Engineer: What surface does this minibinder cover on its target, a DUF3244 domain-containing protein from Acanthoscelides obtectus?

Target: MDLNKINEIAATGHTSKPKKNLYELPLNQYQTVFSLRIVQGRFGQVPLVELQNFIVFLPGRATEVIIENLENFTPGRYAIAYTGSEASSFEDNQVHHFKLKDLHE

Starting binder: MSKKELKAKIKELKAQVDNLDDYAYVKFGPDGYYVEPDEEGEEMSPEEIIVAAISRMLKSELAKYREQLAAVEAAEAQ

In silico complex, binder last:
Amino acid sequence: MDLNKINEIAATGHTSKPKKNLYELPLNQYQTVFSLRIVQGRFGQVPLVELQNFIVFLPGRATEVIIENLENFTPGRYAIAYTGSEASSFEDNQVHHFKLKDLHE
Amino acid sequence: MSKKELKAKIKELKAQVDNLDDYAYVKFGPDGYYVEPDEEGEEMSPEEIIVAAISRMLKSELAKYREQLAAVEAAEAQ
């Protein structure tokens, strides 16, 4: 079975932008959000943001709040920044944070 | 369960759900955390299977207690 060919066909109709995790973004640097949607991941629904050069999955903890506010989203009006991490009491895990701002304010 | 007990249980379960989501986010990265809908035939690793099952169980319990709380609050509003 030719997985490379199958993966090329499966990618048809999807954005060509590379995927990044939130913690791979430059610290405290706002980037314009061109789209925001909720997608189905392996562990439940997750938010997906489209930036100029990347698509970025947000932590699942943000899903409920984003769903509640999604109808108020306007492409290009908002920007997102990765704002760092903190240690979690769960295992040796890290909790990653982000901030949205309204570019019209 | 009382309203107060329900709120405490929901808070505990929400924290467990969030902790597991944060763990999976780091552990599996973009390629494991999100699988494109058209990537059929991709199998989950044993750890992914276990984590997904725990996540479903916790979210199911959380939904159950949230439904109970909503019923208690509706009864109090009458």

Analyst: It covers a hydrophobic patch around target L22, F57 and P59, the loop carrying R42 and F43, the start of a helix at R61, and the stretch from F90 to V95. The binder's first helix sets Y25 on the patch and pairs D22 with target R61. Its connecting loop and second helix gather around target R42 and F43. All structures and binding effects here are computed, and none of these binders has been made or measured.

Engineer: With the starting binder as the parent, what do D22E and D38E do?

Analyst: Predicted affinity decreases. The longer E22 keeps the salt bridge to target R61, but its backbone no longer hydrogen-bonds to target N93. Binder loop position 38 has no steady contact either way, so the extra length at 22 is the likelier cause.

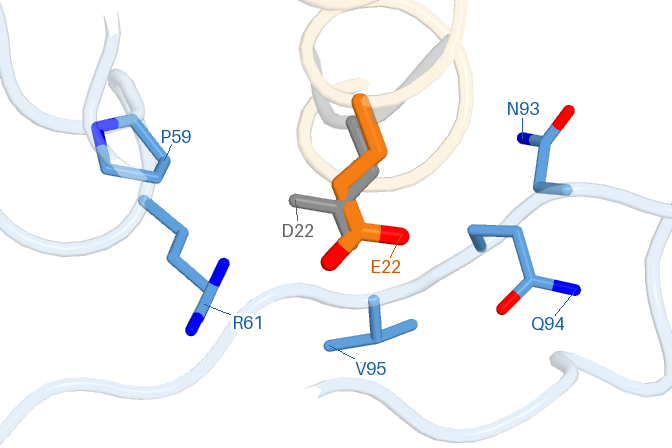
D22E is shown with the old side chain gray, the new one orange, and target residues including R61, N93 and V95 blue. These views use one predicted model apiece and draw its polar contacts as dashes; only those that persist from model to model count as bonds in the text.

Engineer: What about D22W, Y34E and V35D?

Analyst: There is a large decrease in predicted affinity, and no reliable bound arrangement to inspect. The changes remove the acid paired with target R61, the ring against target V39, Q40 and F57, and the valine against target R42. Any of these could matter.

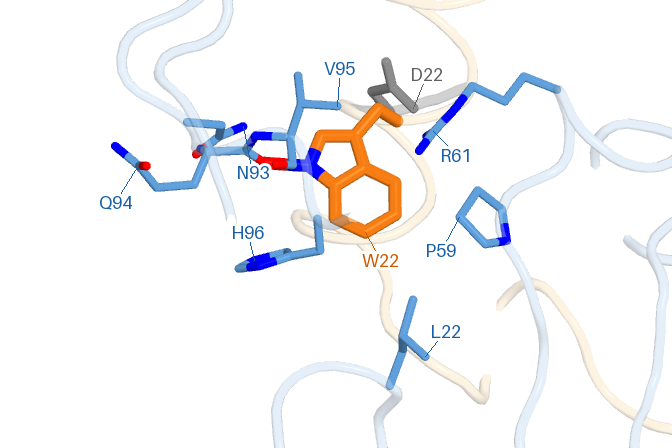
D22W is shown with target P59, R61, N93 and V95.

Engineer: And V26D, Y34G and V35E?

Analyst: Predicted affinity increases, and this variant becomes the parent. In the first helix, V26 only grazes the target, whereas D26 hydrogen-bonds to target H96 and the backbone of Q94, suggesting that this polar edge suits a short acid. In the binder loop, G34 gives up the ring's packing, and E35 lies against target F57 where valine met R42. The three changes' contributions cannot be separated.

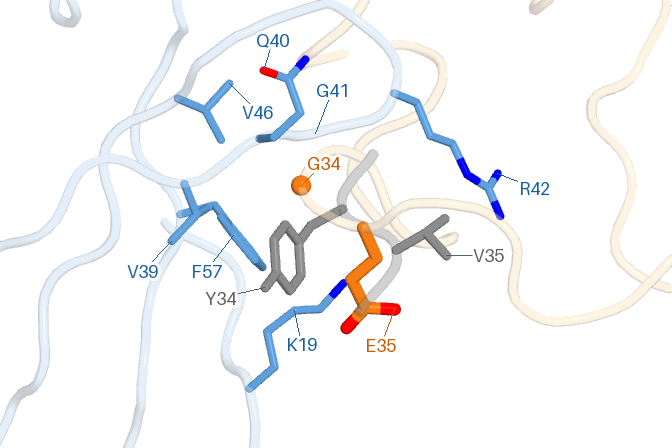
Y34G and V35E are shown with target V39, Q40, R42 and F57.

Engineer: How does that parent respond to D26A and Y33F?

Analyst: Its predicted affinity decreases. Alanine cannot make the hydrogen bonds to target Q94 and H96. Binder F33 lacks the hydroxyl that bonds to the backbone of target G60, and also loses its hold on target F43 and V46. Both polar groups may help seat the binder.

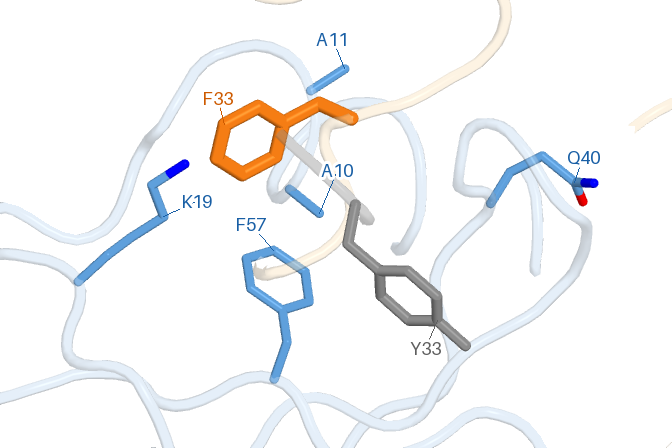
Y33F is shown with target K19, Q40 and F57, the old binder overlaid on the new pose.

Engineer: What happens with D31N and E35P in the loop?

Analyst: Predicted affinity is essentially unchanged, so the parent stays. The backbone of N31 gains a hydrogen bond to target R42, while P35 only brushes target F57 and binder Y33 loses its bond to target G60. The gain and losses may offset each other.

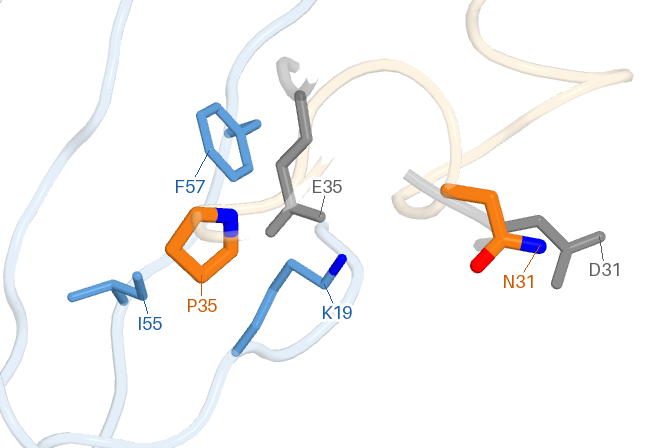
E35P and D31N are shown with target K19, I55 and F57, the old binder overlaid on the new pose.

Engineer: And D26Y with E36Q?

Analyst: That pair decreases predicted affinity. Y26 rests against target N93 and Q94 but makes neither of the aspartate's hydrogen bonds, and binder K27 loses a salt bridge to target D92. Binder position 36 hardly engages the target in either form, which points toward the tyrosine.

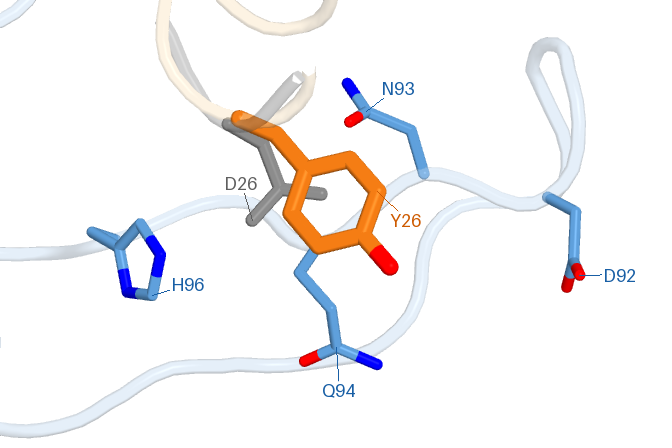
D26Y is shown with target D92, N93, Q94 and H96.

Engineer: What do N19F and R66Y do, one in each helix?

Analyst: They decrease predicted affinity. F19 lies against target F90, as the asparagine already does. In the second helix, Y66 cannot replace the arginine's salt bridge to target E64, and binder K27 separates from target D92. The lost charge pairs plausibly outweigh any benefit from aromatic packing.

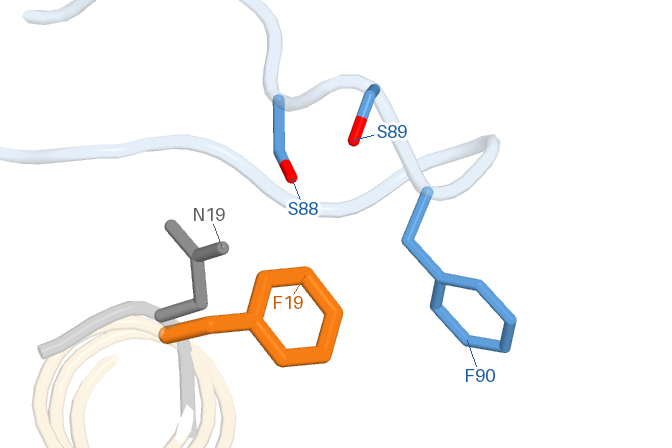
N19F is shown with target S88, S89 and F90.

Engineer: How about D26Y, Y33W and M44I?

Analyst: Predicted affinity goes down. The larger W33 reaches target F57 and hydrogen-bonds to the backbone of L58 instead of G60. However, Y26 again lacks the aspartate's hydrogen bonds, and I44 loses the methionine's contact with target R42. Whatever the tryptophan offers seems insufficient to compensate.

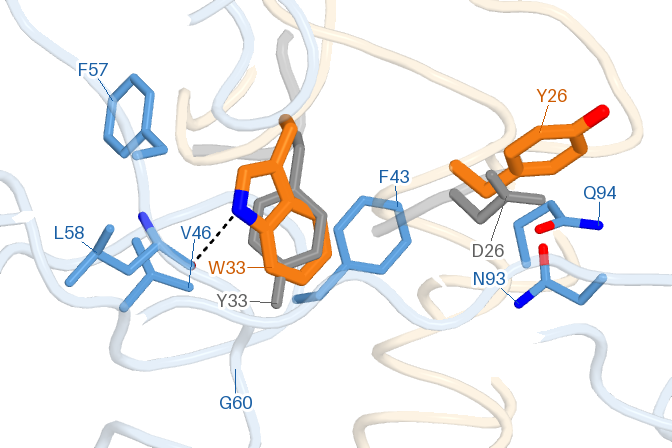
Y33W and D26Y are shown with target F43, F57, L58, N93 and Q94.

Engineer: And N19Y, Y33W and E35R?

Analyst: This variant shows a decrease in predicted affinity. Y19 still meets target F90, and W33 packs broadly but lacks the bond to target G60. R35 leaves target F57 and puts a positive charge near target R42, so repulsion is a plausible contributor.

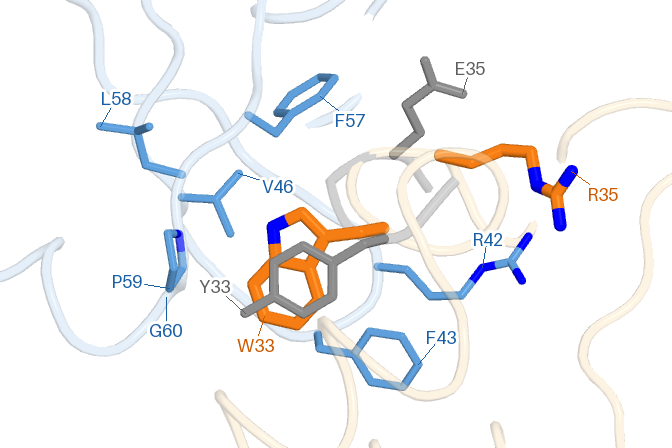
Y33W and E35R are shown with target R42, F43, F57 and G60.

Engineer: What follows from Y25I and K59Y?

Analyst: Predicted affinity decreases sharply, and the binder's placement becomes uncertain. The parent's Y25 fits among target L22, F57, L58, P59 and H96 and hydrogen-bonds to the F57 backbone. Isoleucine has neither that reach nor a hydroxyl. K59Y may contribute too, since it replaces a lysine bonded to the backbone of target F43.

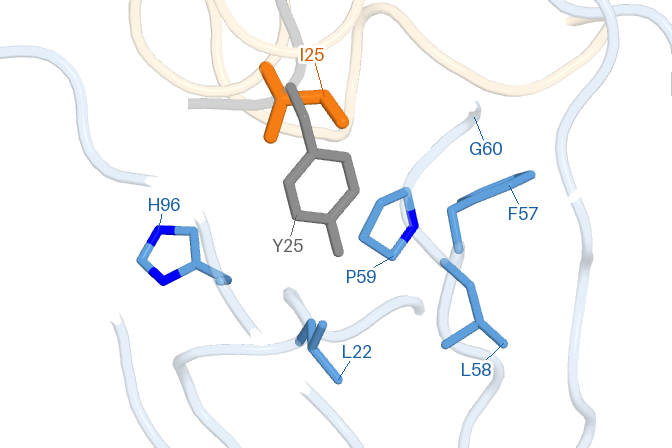
Y25I is shown with target L22, F57, P59 and H96.

Engineer: What about D22E, Y25W and E35K?

Analyst: The decrease in predicted affinity is large, with no trustworthy pose to supply new contacts. Tryptophan may be too bulky for the tyrosine's site, and K35 reverses a charge near a basic part of the target. D22E also appears in an earlier variant with lower predicted affinity, so all three are suspects.

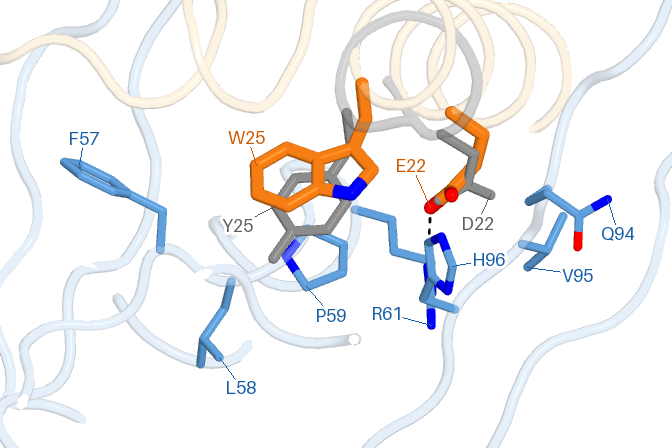
Y25W and D22E are shown with target F57, P59, R61 and H96.

Engineer: And A24M, G34Y and P37E?

Analyst: Predicted affinity stays about level, and the parent is retained. M24 meets target F43 as alanine does, and binder position 37 remains peripheral. The restored Y34 lies against target F57, while neighbouring binder Y33 loses contacts with target F43 and G60. This looks like an exchange of contacts, and suggests that glycine at 34 is not essential.

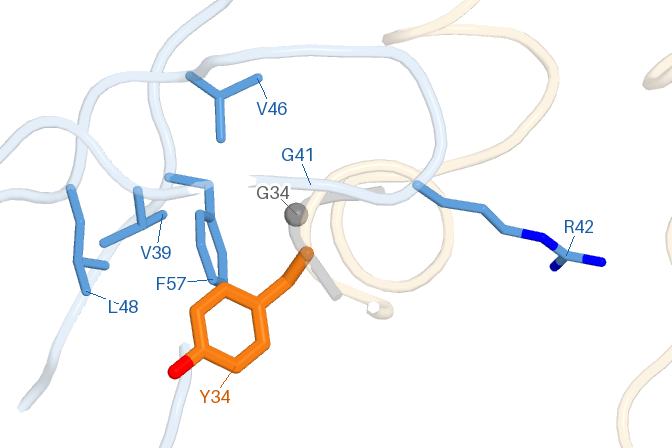
G34Y is shown with target V39, R42, V46 and F57.

Engineer: How do D26N, E48D and A52T fare?

Analyst: They bring a decrease in predicted affinity. N26 keeps the hydrogen bonds to target Q94 and H96 but packs less closely. In the second helix, D48 keeps the salt bridge to target R42, yet both it and T52 lose packing against target F43. Looser fit at either site, or the missing charge at binder position 26, could be responsible.

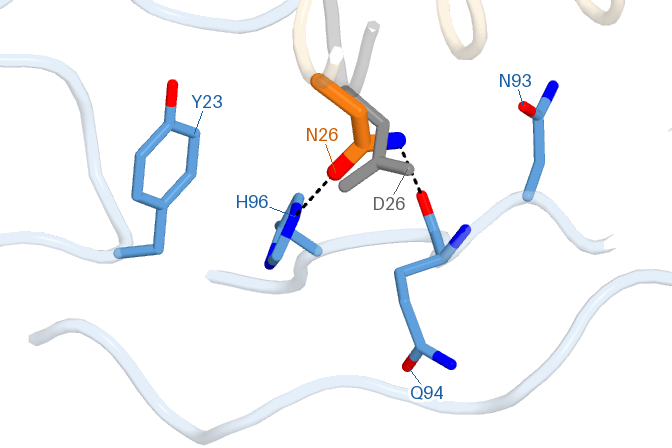
D26N is shown with target Y23, N93, Q94 and H96.

Engineer: What about E48M and K59R?

Analyst: Predicted affinity increases, making this variant the parent. M48 gives up the salt bridge to target R42, and R59 rests on target G44 in place of the lysine's bond to the F43 backbone. Those local contacts do not readily explain the gain. A small repositioning might, since binder K14 now meets target E64 and binder D21 hydrogen-bonds to the backbone of target G60.

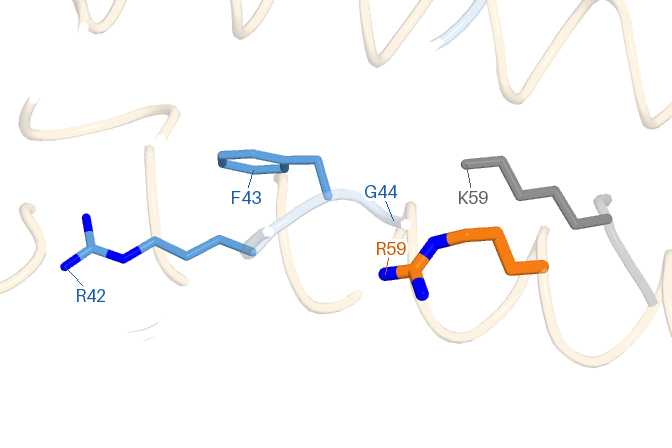
K59R is shown with target R42, F43 and G44.

Engineer: From there, what do D26V, P37E and R59K do?

Analyst: They decrease predicted affinity greatly. V26 loses the hydrogen bonds to target Q94 and H96. K59 recovers its bond to target F43, but the newly gained contacts with target E64 and G60 disappear. Binder E37 has no steady partner, so the two reversions are the likelier causes.

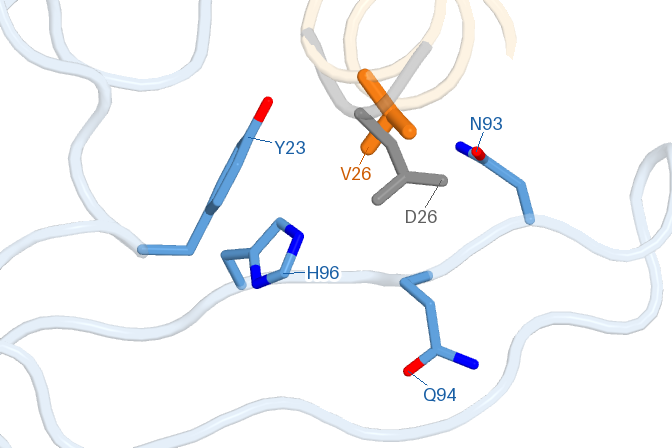
D26V is shown with target Y23, N93, Q94 and H96.

Engineer: And N19G, Y25F and Y33F?

Analyst: Predicted affinity falls steeply. Both rings keep much of their packing, but F25 loses the hydrogen bonds to the target backbone at L22 and F57, and F33 loses the one at G60. That suggests the hydroxyls matter. However, G19 also drops the contact with target F90, and glycine may destabilize the first helix.

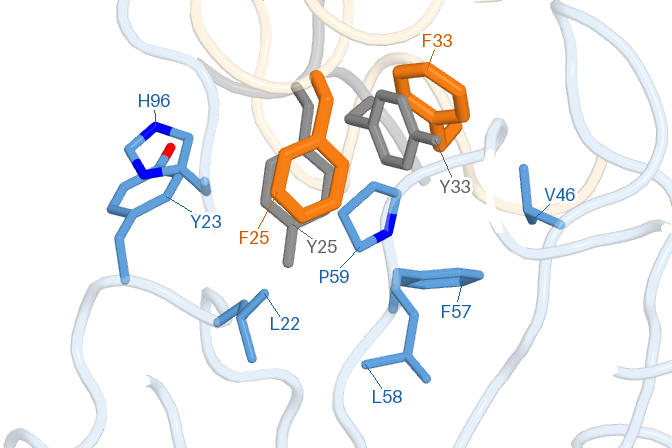
Y25F and Y33F are shown with target L22, V46, F57 and P59.

Engineer: What happens with P37E, E43P and E67A?

Analyst: There is an increase in predicted affinity, and all three changes pass into the parent. None of the new residues contacts the target steadily, so the effect appears indirect. Binder D38 gains a salt bridge to target K19, and the backbone of binder E42 bonds to target R42. Because proline restricts backbone shape, moving it may reposition the loop.

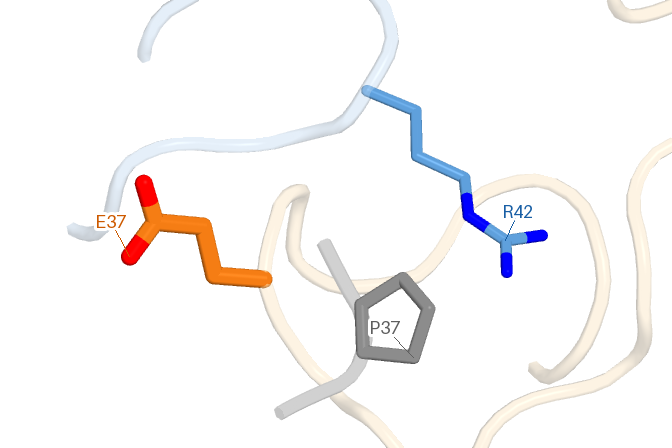
P37E is shown with target R42.

Engineer: How about E35D and R59H?

Analyst: Predicted affinity decreases by a wide margin. The parent's E35 forms a salt bridge with target K19 while lying along V39 and F57, and the shorter aspartate does neither. H59 loses the arginine's contact with target G44. Both replacements may lack reach, though the earlier neutral variant containing E35P cautions against blaming position 35 alone.

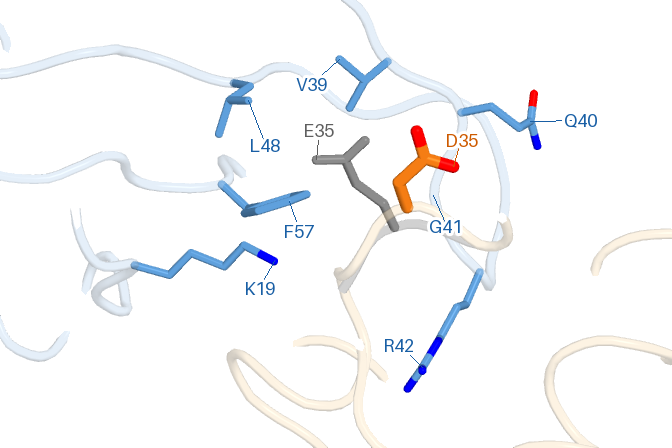
E35D is shown with target K19, V39, Q40 and F57.

Engineer: And P30K with G34Q?

Analyst: Predicted affinity decreases. K30 stays beside target K19 and N21 but loses the proline's packing against target K20, E24 and F57. Q34 loses the glycine's backbone hydrogen bond to target R42. Either change may disturb the loop's fit.

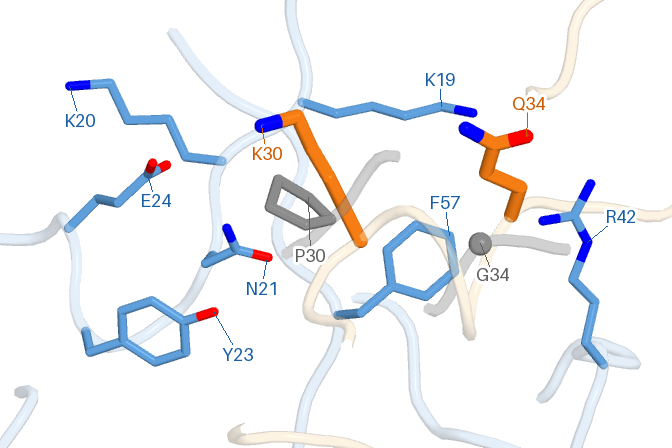
P30K and G34Q are shown with target K19, N21, R42 and F57.

Engineer: Which design is best overall?

Analyst: The current parent, which carries V26D, Y34G, V35E, P37E, E43P, E48M, K59R and E67A. Its predicted affinity is far above the starting binder's, and its interface is modelled with confidence.

Final binder: MSKKELKAKIKELKAQVDNLDDYAYDKFGPDGYGEEEDEEGEPMSPEMIIVAAISRMLRSELAKYRAQLAAVEAAEAQ

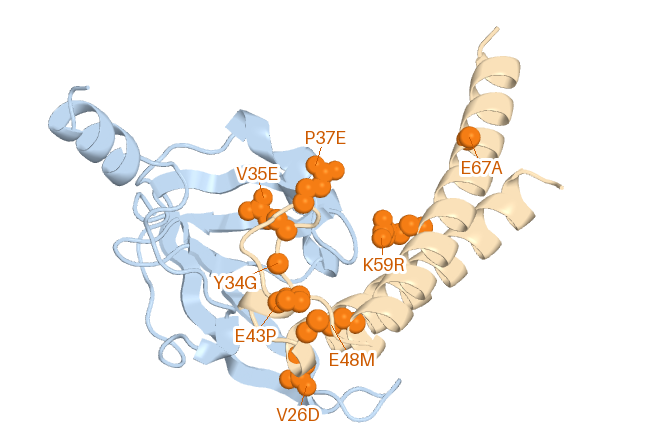
The final complex is shown with the target pale blue, the binder pale orange, and side chains that differ from the start as orange spheres.

Engineer: What does this target want from a binder?

Analyst: The changes come in groups, so preferences at single positions are inferences. In the first helix, the predictions favor Y25, whose ring covers the hydrophobic patch while its hydroxyl bonds to the target backbone. They also favor short acids nearby, with D22 facing target R61 and D26 facing target Q94 and H96.

In the binder loop, they favor proline at 30, a tyrosine at 33 that bonds to target G60, and a glutamate at 35 that can reach target K19. Target F43 is surrounded by binder A24, F28, Y33, V51 and A52. In the second helix, the favored design combines M48 with R59 and keeps R66 paired with target E64.

The predictions argue against replacing binder Y25 or Y33, even with other aromatics, putting hydrophobic side chains at 26, or placing a positive charge at 35. Larger rings at binder position 19 show no benefit. Overall, they favor close packing backed by hydrogen bonds to the target backbone, with an acidic loop facing target K19 and R42.